# Reading an antibody interface on a manganese transport regulator

The surface this antibody Fv covered was mostly helical, with a short proline-containing loop beside a helix that displayed both charged and greasy side chains. It belonged to a manganese transport regulator from Oscillospiraceae.

Target sequence: MGGGEKFFTFNGSEYRGEYGLTASQEDYLEMICRNCPQSGSVRLGVLARKINVSESSASKMVHKLSETGLVTFEKYGTIYLTKRGRGIGEYLIFRHDVIESLLCRMNSSESELRQTELIEHFLDRRTVENISRFLEIHR

Starting heavy and light variable domains: VH: QVQLQETGGGLVQPGASMKLSCKASGFSILYSIIYWVRQRPGQGLEWVAWIKPDDDTADYNDKVKGRATITRDTSSNTAYLQMSSLTSEDTAVYYCARGTFFLRYWGQGTTVTVSS VL: DIVLTQTPLTLPVSPGQRATISCRASQSLEDDDTDFLQWYQQKPGQPPKLLVYWADNLASGVPARFSGSGSGTDFTLTIHPVEPEDFATYFCQQMSKSPITFGGGTKLEIK

Predicted complex (target, then binder):
Amino acid sequence: MGGGEKFFTFNGSEYRGEYGLTASQEDYLEMICRNCPQSGSVRLGVLARKINVSESSASKMVHKLSETGLVTFEKYGTIYLTKRGRGIGEYLIFRHDVIESLLCRMNSSESELRQTELIEHFLDRRTVENISRFLEIHR
Amino acid sequence: QVQLQETGGGLVQPGASMKLSCKASGFSILYSIIYWVRQRPGQGLEWVAWIKPDDDTADYNDKVKGRATITRDTSSNTAYLQMSSLTSEDTAVYYCARGTFFLRYWGQGTTVTVSS
Amino acid sequence: DIVLTQTPLTLPVSPGQRATISCRASQSLEDDDTDFLQWYQQKPGQPPKLLVYWADNLASGVPARFSGSGSGTDFTLTIHPVEPEDFATYFCQQMSKSPITFGGGTKLEIK
């Protein structure tokens, strides 16, 4: 429950994070970033396989990300991150790691991938940073 | 929490082989790039190798090409560095690390000593 | 290979003072408006710890007394004020081109 002092009904289909991205756009950008060492690239087919979607679905989403200036979509299905895309993507990876670490600690588990994927989009940067500090202090 | 733990160090003789392990917890190596970085006694850091999650593409420092192999086993969530024809130049603490454009997470290191 | 030259090799300072550490690259580290230069802190018997990435971005959990600056071939890590826990060795690192390379290190020592 962010900002306001009132309860509200959540509408996931219209939700946009701090950077104006849908949850699905964040998931795609994060996975692209996970596959790009040293300012490298990822092929569309690899991305589609890692996210478990069709290549046509992946192509449509990558096109949308390209229109927002987060990636460039080059010949032969090669995807490059822009400066803005790298910055946001690296934060999304960090956010995922912090939230999964908290959930694993709370549940005494080795993995909380599914639950992390479901909730990560709704925590702001300030909260994520504070969770990270909490985990470091209370090792 | 994200953790990396190296094992497999120890005393080895020149010309021998070694296999180091990097056990990951709190994340899946299926979706992460794993790096090996070493540090010789009293010296700086030297990159050894990395392995990508997409098709297991790997890259190596020229000093170890031809005698090093980086691999991973996603079922055990473990990465490996195997090196042969060891010399005293390979004596170092070996770290595994995780990152993309910089190395945010590091293991505690495992020490390899190559001596006759 | 890109060579990273750090100066000074040893930097004696007193707590409360400013420490300035330089890293010079043999080639530009800039690619697509990003300088792929990192700074790490290492204490004896411990792994490196990320402080700064892409020249001037402070990693999460790193105190605001640390800052990075520079571009192209010339980069600086600044610590102000120096605290007792900051006495350690500092390494710069580039990931602009393969192979990944590190600077030789700067040891920050109590004066």
């Amino acid at each position: 429950m962010g900002g306001g002092e009132k309860f509200f009904t959540f509408n996931g289909s219209e939700y946009r994070g701090e950077y104006g991205l849908t949850a699905s756009q964040e998931d795609y950008l994060e996975m692209i970033c996970r596959n790009c060492p040293q300012s490298g690239s990822v092929r569309l087919g690899v991305l589609a396989r890692k996210i478990n979607v069709s290549e046509s679905s992946a192509s449509k989403m990558v096109h949308k990300l390209s229109e927002t200036g987060l990636v460039t979509f080059e010949k032969y299905g090669t995807i490059y991150l822009t400066k803005r895309g790298r910055g946001i993507g690296e934060y999304l990876i960090f956010r995922h790691d912090v939230i999964e670490s908290l959930l694993c600690r709370m549940n005494s588990s080795e993995s909380e991938l599914r639950q992390t994927e479901l909730i990560e989009h709704f925590l702001d940067r300030r909260t994520v940073e504070n969770i990270s500090r909490f985990l470091e202090i209370h090792r | 929490q994200v953790q990396l733990q190296e094992t497999g160090g120890g005393l080895v003789q020149p010309g021998a082989s070694m296999k180091l392990s990097c056990k990951a917890s709190g994340f899946s190596i299926l979706y992460s790039i794993i790096y090996w970085v070493r540090q010789r006694p009293g010296q700086g850091l030297e990159w050894v190798a990395w392995i990508k999650p997409d098709d297991d593409t790997a890259d190596y420092n020229d000093k170890v090409k031809g005698r090093a192999t980086i691999t991973r086993d996603t079922s055990s969530n473990t990465a490996y560095l195997q090196m042969s024809s060891l010399t005293s130049e390979d004596t170092a603490v070996y770290y595994c690390a995780r990152g993309t454009f910089f190395l945010r997470y590091w293991g505690q290191g495992t020490t390899v000593t190559v001596s006759s | 290979d890109i060579v990273l030259t750090q100066t000074p090799l040893t930097l004696p300072v007193s707590p409360g003072q400013r420490a300035t550490i330089s890293c010079r690259a043999s080639q530009s580290l800039e690619d697509d408006d990003t300088d792929f230069l990192q700074w790490y802190q290492q204490k004896p018997g411990q792994p490196p710890k990320l402080l700064v990435y892409w020249a001037d971005n402070l990693a999460s959990g790193v105190p605001a007394r640390f800052s990075g600056s520079g571009s192209g071939t010339d980069f600086t890590l600044t610590i102000h004020p120096v605290e007792p826990e900051d006495f350690a060795t500092y390494f710069c690192q580039q990931m602009s081109k393969s192979p990944i390379t590190f600077g030789g290190g700067t040891k920050l020592e109590i004066k």

Residues are numbered sequentially along each chain, not by an antibody convention. Every structure and effect described here came from computer prediction, and none was confirmed by experiment.

In the starting model, heavy-chain CDR-H3 reached from the target's P37–S39 loop to the helix carrying R86, E90, F94 and D97. Light-chain CDR-L1 gathered around target R86, while heavy-chain CDR-H1 and CDR-H2 met target K50. Each mutant was built on, and compared with, the best design so far: the incumbent.

## 1. Heavy-chain F102->E and Y105->M, light-chain D31->V

This combination seemed, in the prediction, to hurt binding badly. In the incumbent, heavy-chain F102 rested against target E90, heavy-chain Y105 hydrogen-bonded to target D97, and light-chain D31 hydrogen-bonded to target S39.

The mutant could not be placed reliably, so its new contacts were unknown. Glutamate near E90 may have been repelled, and neither methionine nor valine offers an equivalent hydrogen-bonding group. The blame could not be divided among them.

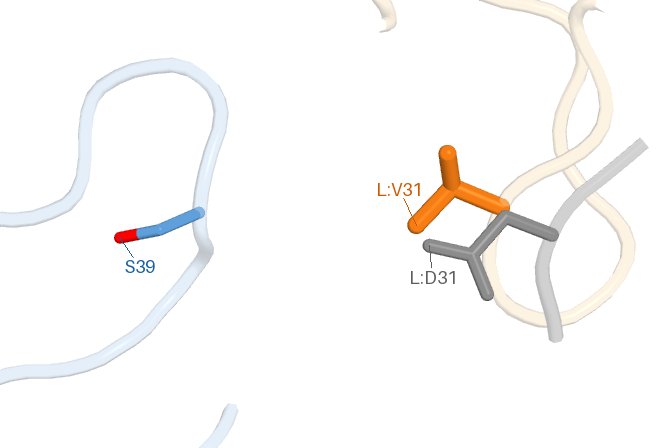
Light-chain D31->V beside target S39, with the old side chain in gray, the new one in orange and target residues in blue. Each close-up shows one of several predicted models, with close polar atoms joined by dashes; the text goes by what most predictions agree on, which may be fewer bonds.

## 2. Heavy-chain R104->S, light-chain F36->R and M95->I

For this binder, these mutations were predicted to hinder binding severely, and no dependable complex emerged. Heavy-chain R104 had lain against target F94, light-chain F36 against target S39 and R86, and light-chain M95 against target Q38.

Serine lacks arginine's reach, and isoleucine branches where methionine is flexible. An arginine at light-chain 36 would also face the positive charge of target R86, a plausible but unproven source of trouble.

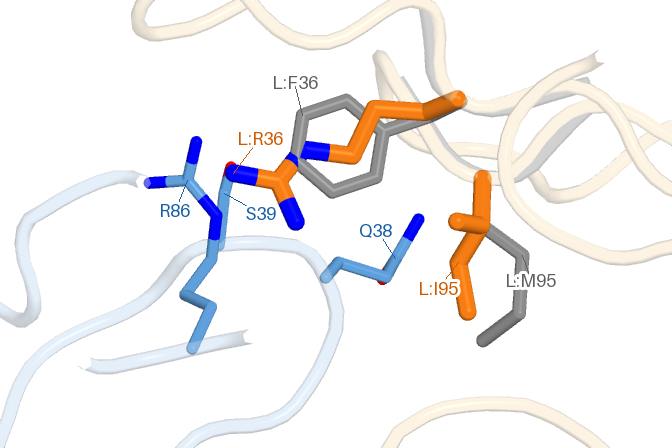
Light-chain F36->R and M95->I, overlaid on the earlier pose with target Q38, S39 and R86.

## 3. Heavy-chain G26->S and F101->L, light-chain D33->N

The model said this set greatly weakened the interface. Heavy-chain F101 had nestled among target C33, C36, S39, L81 and R86. Heavy-chain G26 only grazed target E100 and E110, and light-chain D33 bonded to target K83 through its backbone.

Leucine kept the greasy character but changed the shape, while asparagine removed a negative charge near a basic patch. Without a trustworthy pose, the contacts could not settle what mattered.

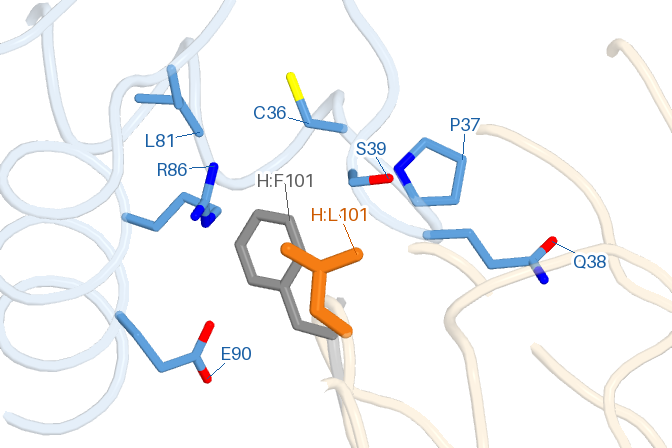
Heavy-chain F101->L, overlaid on the earlier pose near target C36, P37, Q38, S39, L81, R86 and E90.

## 4. Heavy-chain T100->W

Adding this mutation was expected to make binding much weaker. The CDR-H3 threonine had hydrogen-bonded to target E90 and paired its backbone with that of target Q38, linking the helix and the loop.

With tryptophan, the model found no convincing arrangement. This was a lone change, so the loss belonged to it. The likely explanation was that a large ring fitted poorly where a small hydroxyl-bearing side chain had served.

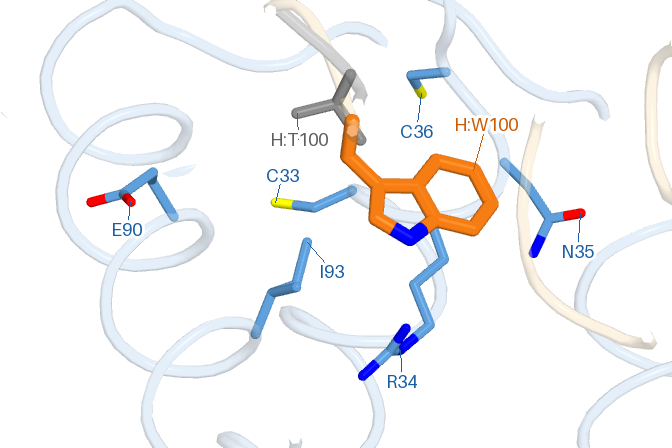
Heavy-chain T100->W with target C33, R34, N35, C36, E90 and I93.

## 5. Light-chain I100->V

Predicted binding held steady against the incumbent, which stayed in place. The CDR-L3 isoleucine had just brushed target Q38, and the valine settled against it. Both are branched and hydrophobic, and this peripheral position apparently accepted either.

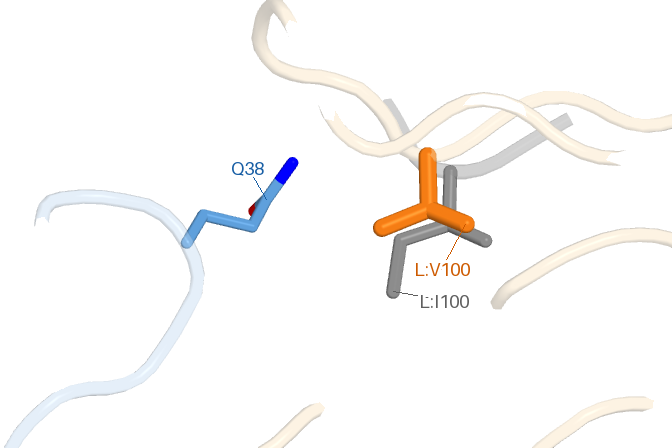
Light-chain I100->V next to target Q38.

## 6. Heavy-chain G26->K, P53->F and T100->W

Against the target, these made for a far worse predicted binder, with no credible docking. Heavy-chain G26 had sat at the fringe, and the backbone of heavy-chain P53 had bonded to target K50.

Replacing glycine and proline can reshape loops. However, heavy-chain T100->W had already been damaging alone, so little could be learned about its companions.

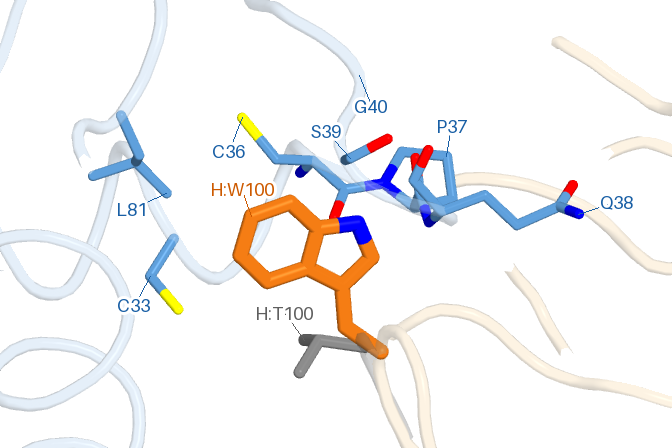
Heavy-chain T100->W, overlaid on the earlier pose near target C33, C36 through G40, and L81.

## 7. Heavy-chain D54->S and D55->Y, light-chain T34->W

In the model, this trio appeared to hurt binding greatly. Heavy-chain D54 had touched target V46, heavy-chain D55 had no consistent partner, and light-chain T34 had hydrogen-bonded to target R86.

The mutant's position was too uncertain to read. Removing acids from CDR-H2 may have reduced attraction to the region around target K50, or tryptophan may have crowded target R86.

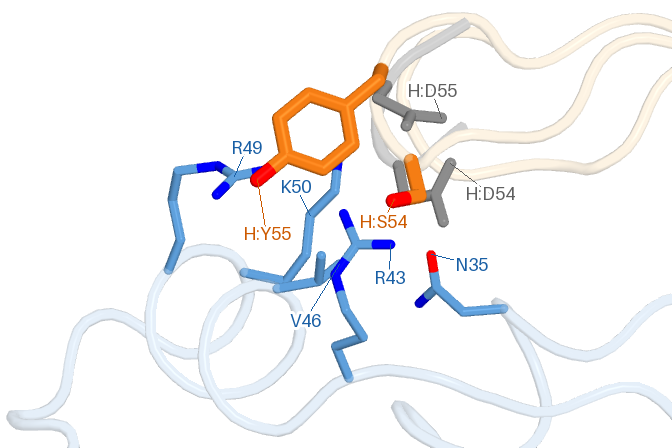
Heavy-chain D54->S and D55->Y, overlaid on the earlier pose with target N35, R43, V46, R49 and K50.

## 8. Heavy-chain W50->F, P53->Q and F101->I

These substitutions were computed to hinder binding heavily. Heavy-chain W50 had leaned on target P37, heavy-chain P53 had supplied its backbone bond to target K50, and heavy-chain F101 had occupied the patch by target C33 and L81.

Shrinking the hydrophobic side chains while loosening CDR-H2 could have undermined the fit, but no reliable structure was available to check this.

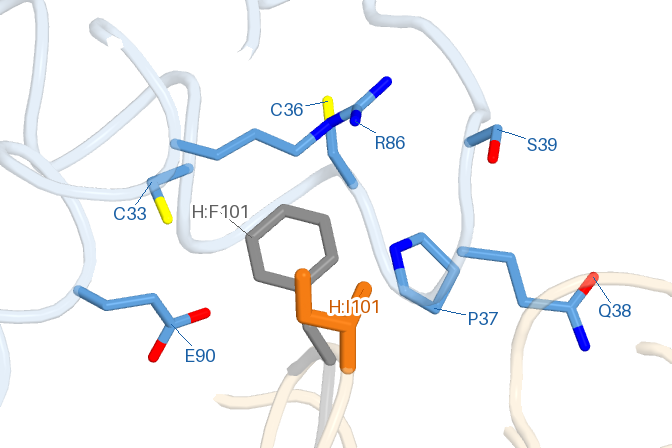
Heavy-chain F101->I among target C33, C36, P37, Q38, S39, R86 and E90.

## 9. Heavy-chain F101->S

The model said this mutation strengthened the interface, and the mutant became the incumbent. Serine gave up phenylalanine's contacts with target C33, C36, S39, L81 and R86, and lay against target Q38 instead. Elsewhere, the backbone of light-chain S96 gained a hydrogen bond to target S39.

A slight resettling around the target loop may have outweighed the lost packing, though the contacts did not fully explain the gain. Phenylalanine was evidently dispensable, a warning against blaming its removal alone for mutants 3 and 8.

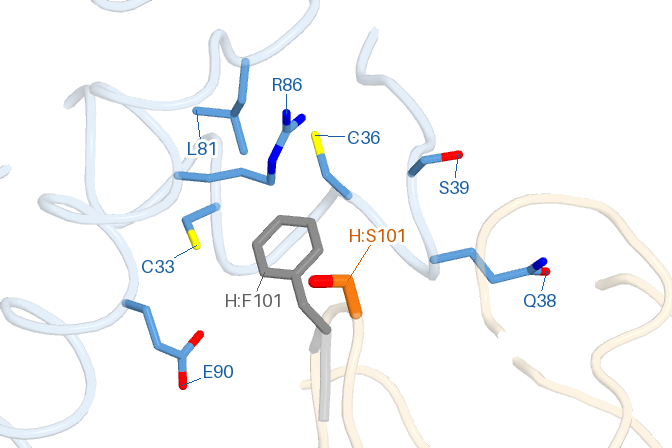
Heavy-chain F101->S with target C33, C36, Q38, S39, L81, R86 and E90.

## 10. Heavy-chain D54->P, light-chain D32->S and S96->N

Together, these were expected to make binding far weaker than the serine-bearing incumbent's. Light-chain D32 had formed a salt bridge and a backbone hydrogen bond with target R86, whereas serine merely skimmed target L81 and K83. Heavy-chain position 54 switched from target V46 to K50, and light-chain N96 retained the backbone bond to target S39.

Target Q38 also lost its contacts with heavy-chain W50, the heavy-chain T100 backbone and light-chain I100. New backbone bonds from heavy-chain Q1 and V2 to target S101 did not compensate. The pattern suggested a shifted binder with a poorer hold on both R86 and the loop, although no single mutation could be held responsible.

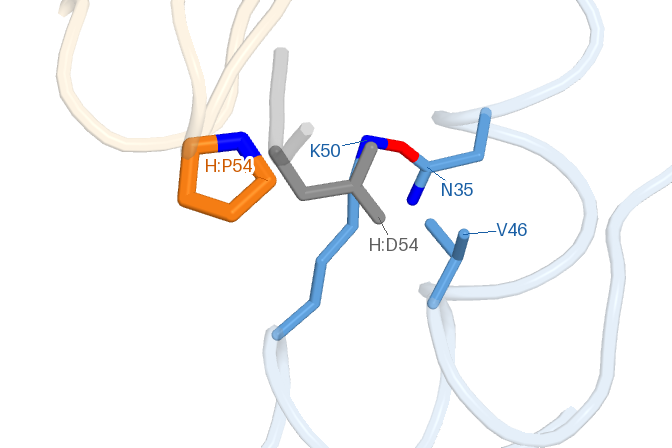
Heavy-chain D54->P near target N35, V46 and K50.

## 11. Heavy-chain Y31->F, S101->G and Y105->L

Predicted binding deteriorated sharply versus the incumbent. Heavy-chain Y31 had contacted target M31, K50 and L113, with a backbone bond to target R34. Heavy-chain S101 had touched target Q38, and heavy-chain Y105 had hydrogen-bonded to target D97.

Every substitution removed a hydroxyl, and glycine probably added flexibility to CDR-H3. Losing the bond to D97 was a suspect shared with mutant 1, but the model offered no firm pose to support it.

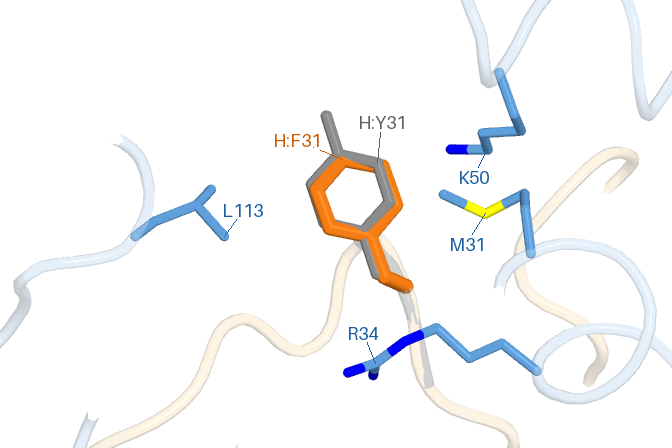
Heavy-chain Y31->F, overlaid on the earlier pose with target M31, R34, K50 and L113.

## 12. Heavy-chain S101->W, light-chain T34->D and D35->E

Against the target, this set made for a better predicted binder, and it became the incumbent. Where heavy-chain S101 had touched target Q38, tryptophan spread across target C33, C36, P37, L81 and R86. Light-chain D34 turned threonine's hydrogen bond with target R86 into a salt bridge. Light-chain position 35 had no stable partner before or after.

The grip on the loop changed too. Heavy-chain Y35 gained a hydrogen bond to target Q38, heavy-chain W50 shifted its packing from target P37 to Q38, and heavy-chain K52 traded packing on target P37 for a bond to its backbone. Heavy-chain T100 lost its backbone pairing with target Q38.

Broad hydrophobic coverage and a complementary charge were both plausible contributors, but neither was tested alone. Since serine had also beaten phenylalanine, size by itself could not explain heavy-chain position 101.

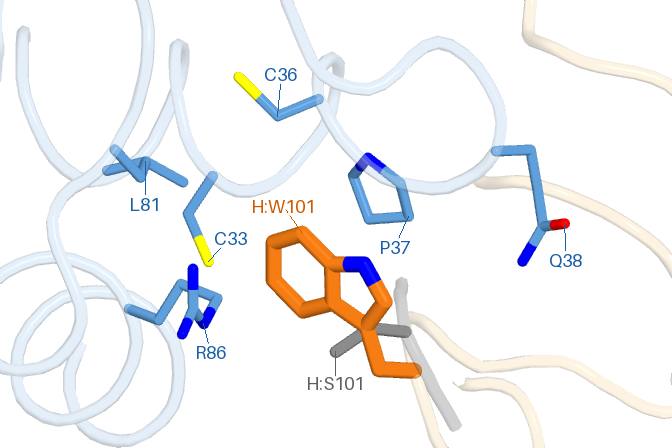
Heavy-chain S101->W among target C33, C36, P37, Q38, L81 and R86.

## 13. Light-chain D33->E

This mutation seemed not to matter for predicted binding, and the incumbent was kept. Aspartate had made only glancing contact with target K83 and R86, while the longer glutamate rested on K83. The charge was unchanged, and the extra reach apparently added little.

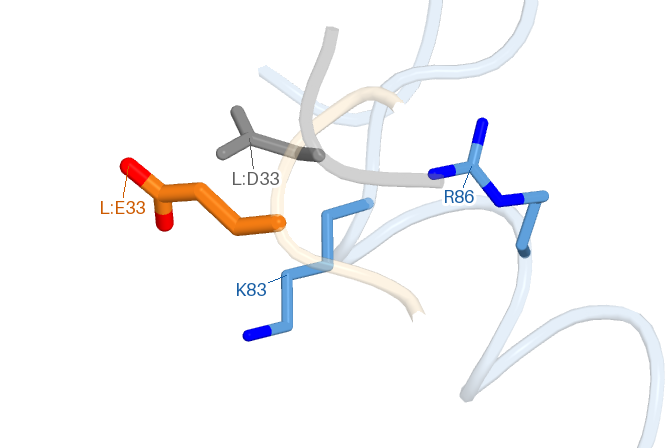
Light-chain D33->E beside target K83 and R86.

## 14. Heavy-chain Y31->W and R98->Y, with R104->G

For this binder, these changes were modelled as a major hindrance to binding. Heavy-chain Y31 had packed against target M31 and K50, and heavy-chain R104 against target F94. Heavy-chain R98 had formed a salt bridge with target D97, despite lying close to the like-charged target R34.

No well-defined complex was predicted. Any relief from that repulsion may have been outweighed by losing the salt bridge, uncovering F94 or enlarging the CDR-H1 ring.

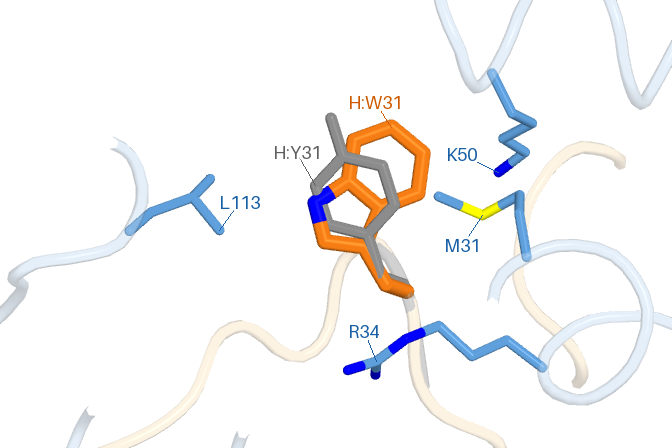
Heavy-chain Y31->W, overlaid on the earlier pose with target M31, R34, K50 and L113.

## What the predictions favored

The best design was mutant 12, which differed from the start by heavy-chain F101->W (by way of serine) and light-chain T34->D and D35->E. Its predicted binding was far better than the starting design's, and its interface was modelled with confidence.

Final sequences: VH: QVQLQETGGGLVQPGASMKLSCKASGFSILYSIIYWVRQRPGQGLEWVAWIKPDDDTADYNDKVKGRATITRDTSSNTAYLQMSSLTSEDTAVYYCARGTWFLRYWGQGTTVTVSS VL: DIVLTQTPLTLPVSPGQRATISCRASQSLEDDDDEFLQWYQQKPGQPPKLLVYWADNLASGVPARFSGSGSGTDFTLTIHPVEPEDFATYFCQQMSKSPITFGGGTKLEIK

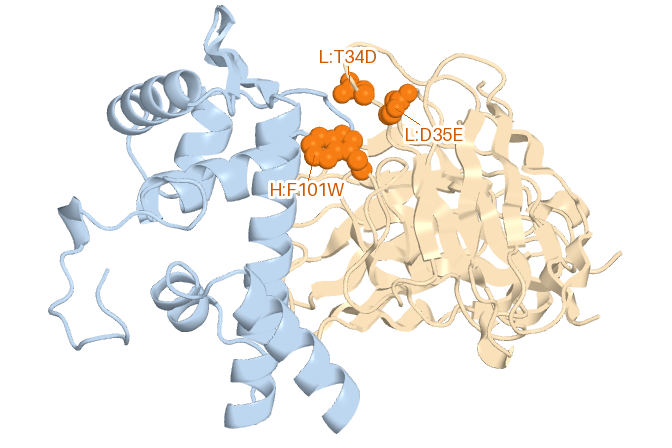
The whole final complex, with the target in pale blue, the binder in pale orange and side chains that differ from the start as orange spheres.

The predictions favored tryptophan at heavy-chain 101, covering the patch around target C33, C36, P37 and L81, together with aspartate at light-chain 34 facing target R86. That arginine was also flanked by aromatic light-chain F36 and W54. The target's P37–S39 loop was held by hydrogen-bonding side chains at heavy-chain Y35, W50 and K52.

Along the helix, the favored design kept a small polar threonine at heavy-chain 100 for target E90, with heavy-chain F102 alongside. It used heavy-chain R104 to cover target F94, and heavy-chain R98 and Y105 to pair with target D97. Heavy-chain Y31 covered target M31 and K50. Conservative swaps at light-chain 33 and 100 made little predicted difference.

The clearest thing to avoid was tryptophan at heavy-chain 100. More tentatively, since the evidence came from combined mutations, the predictions argued against positive charge or lost acids near target R86, an acid beside target E90, and removing the partners of target F94 and D97.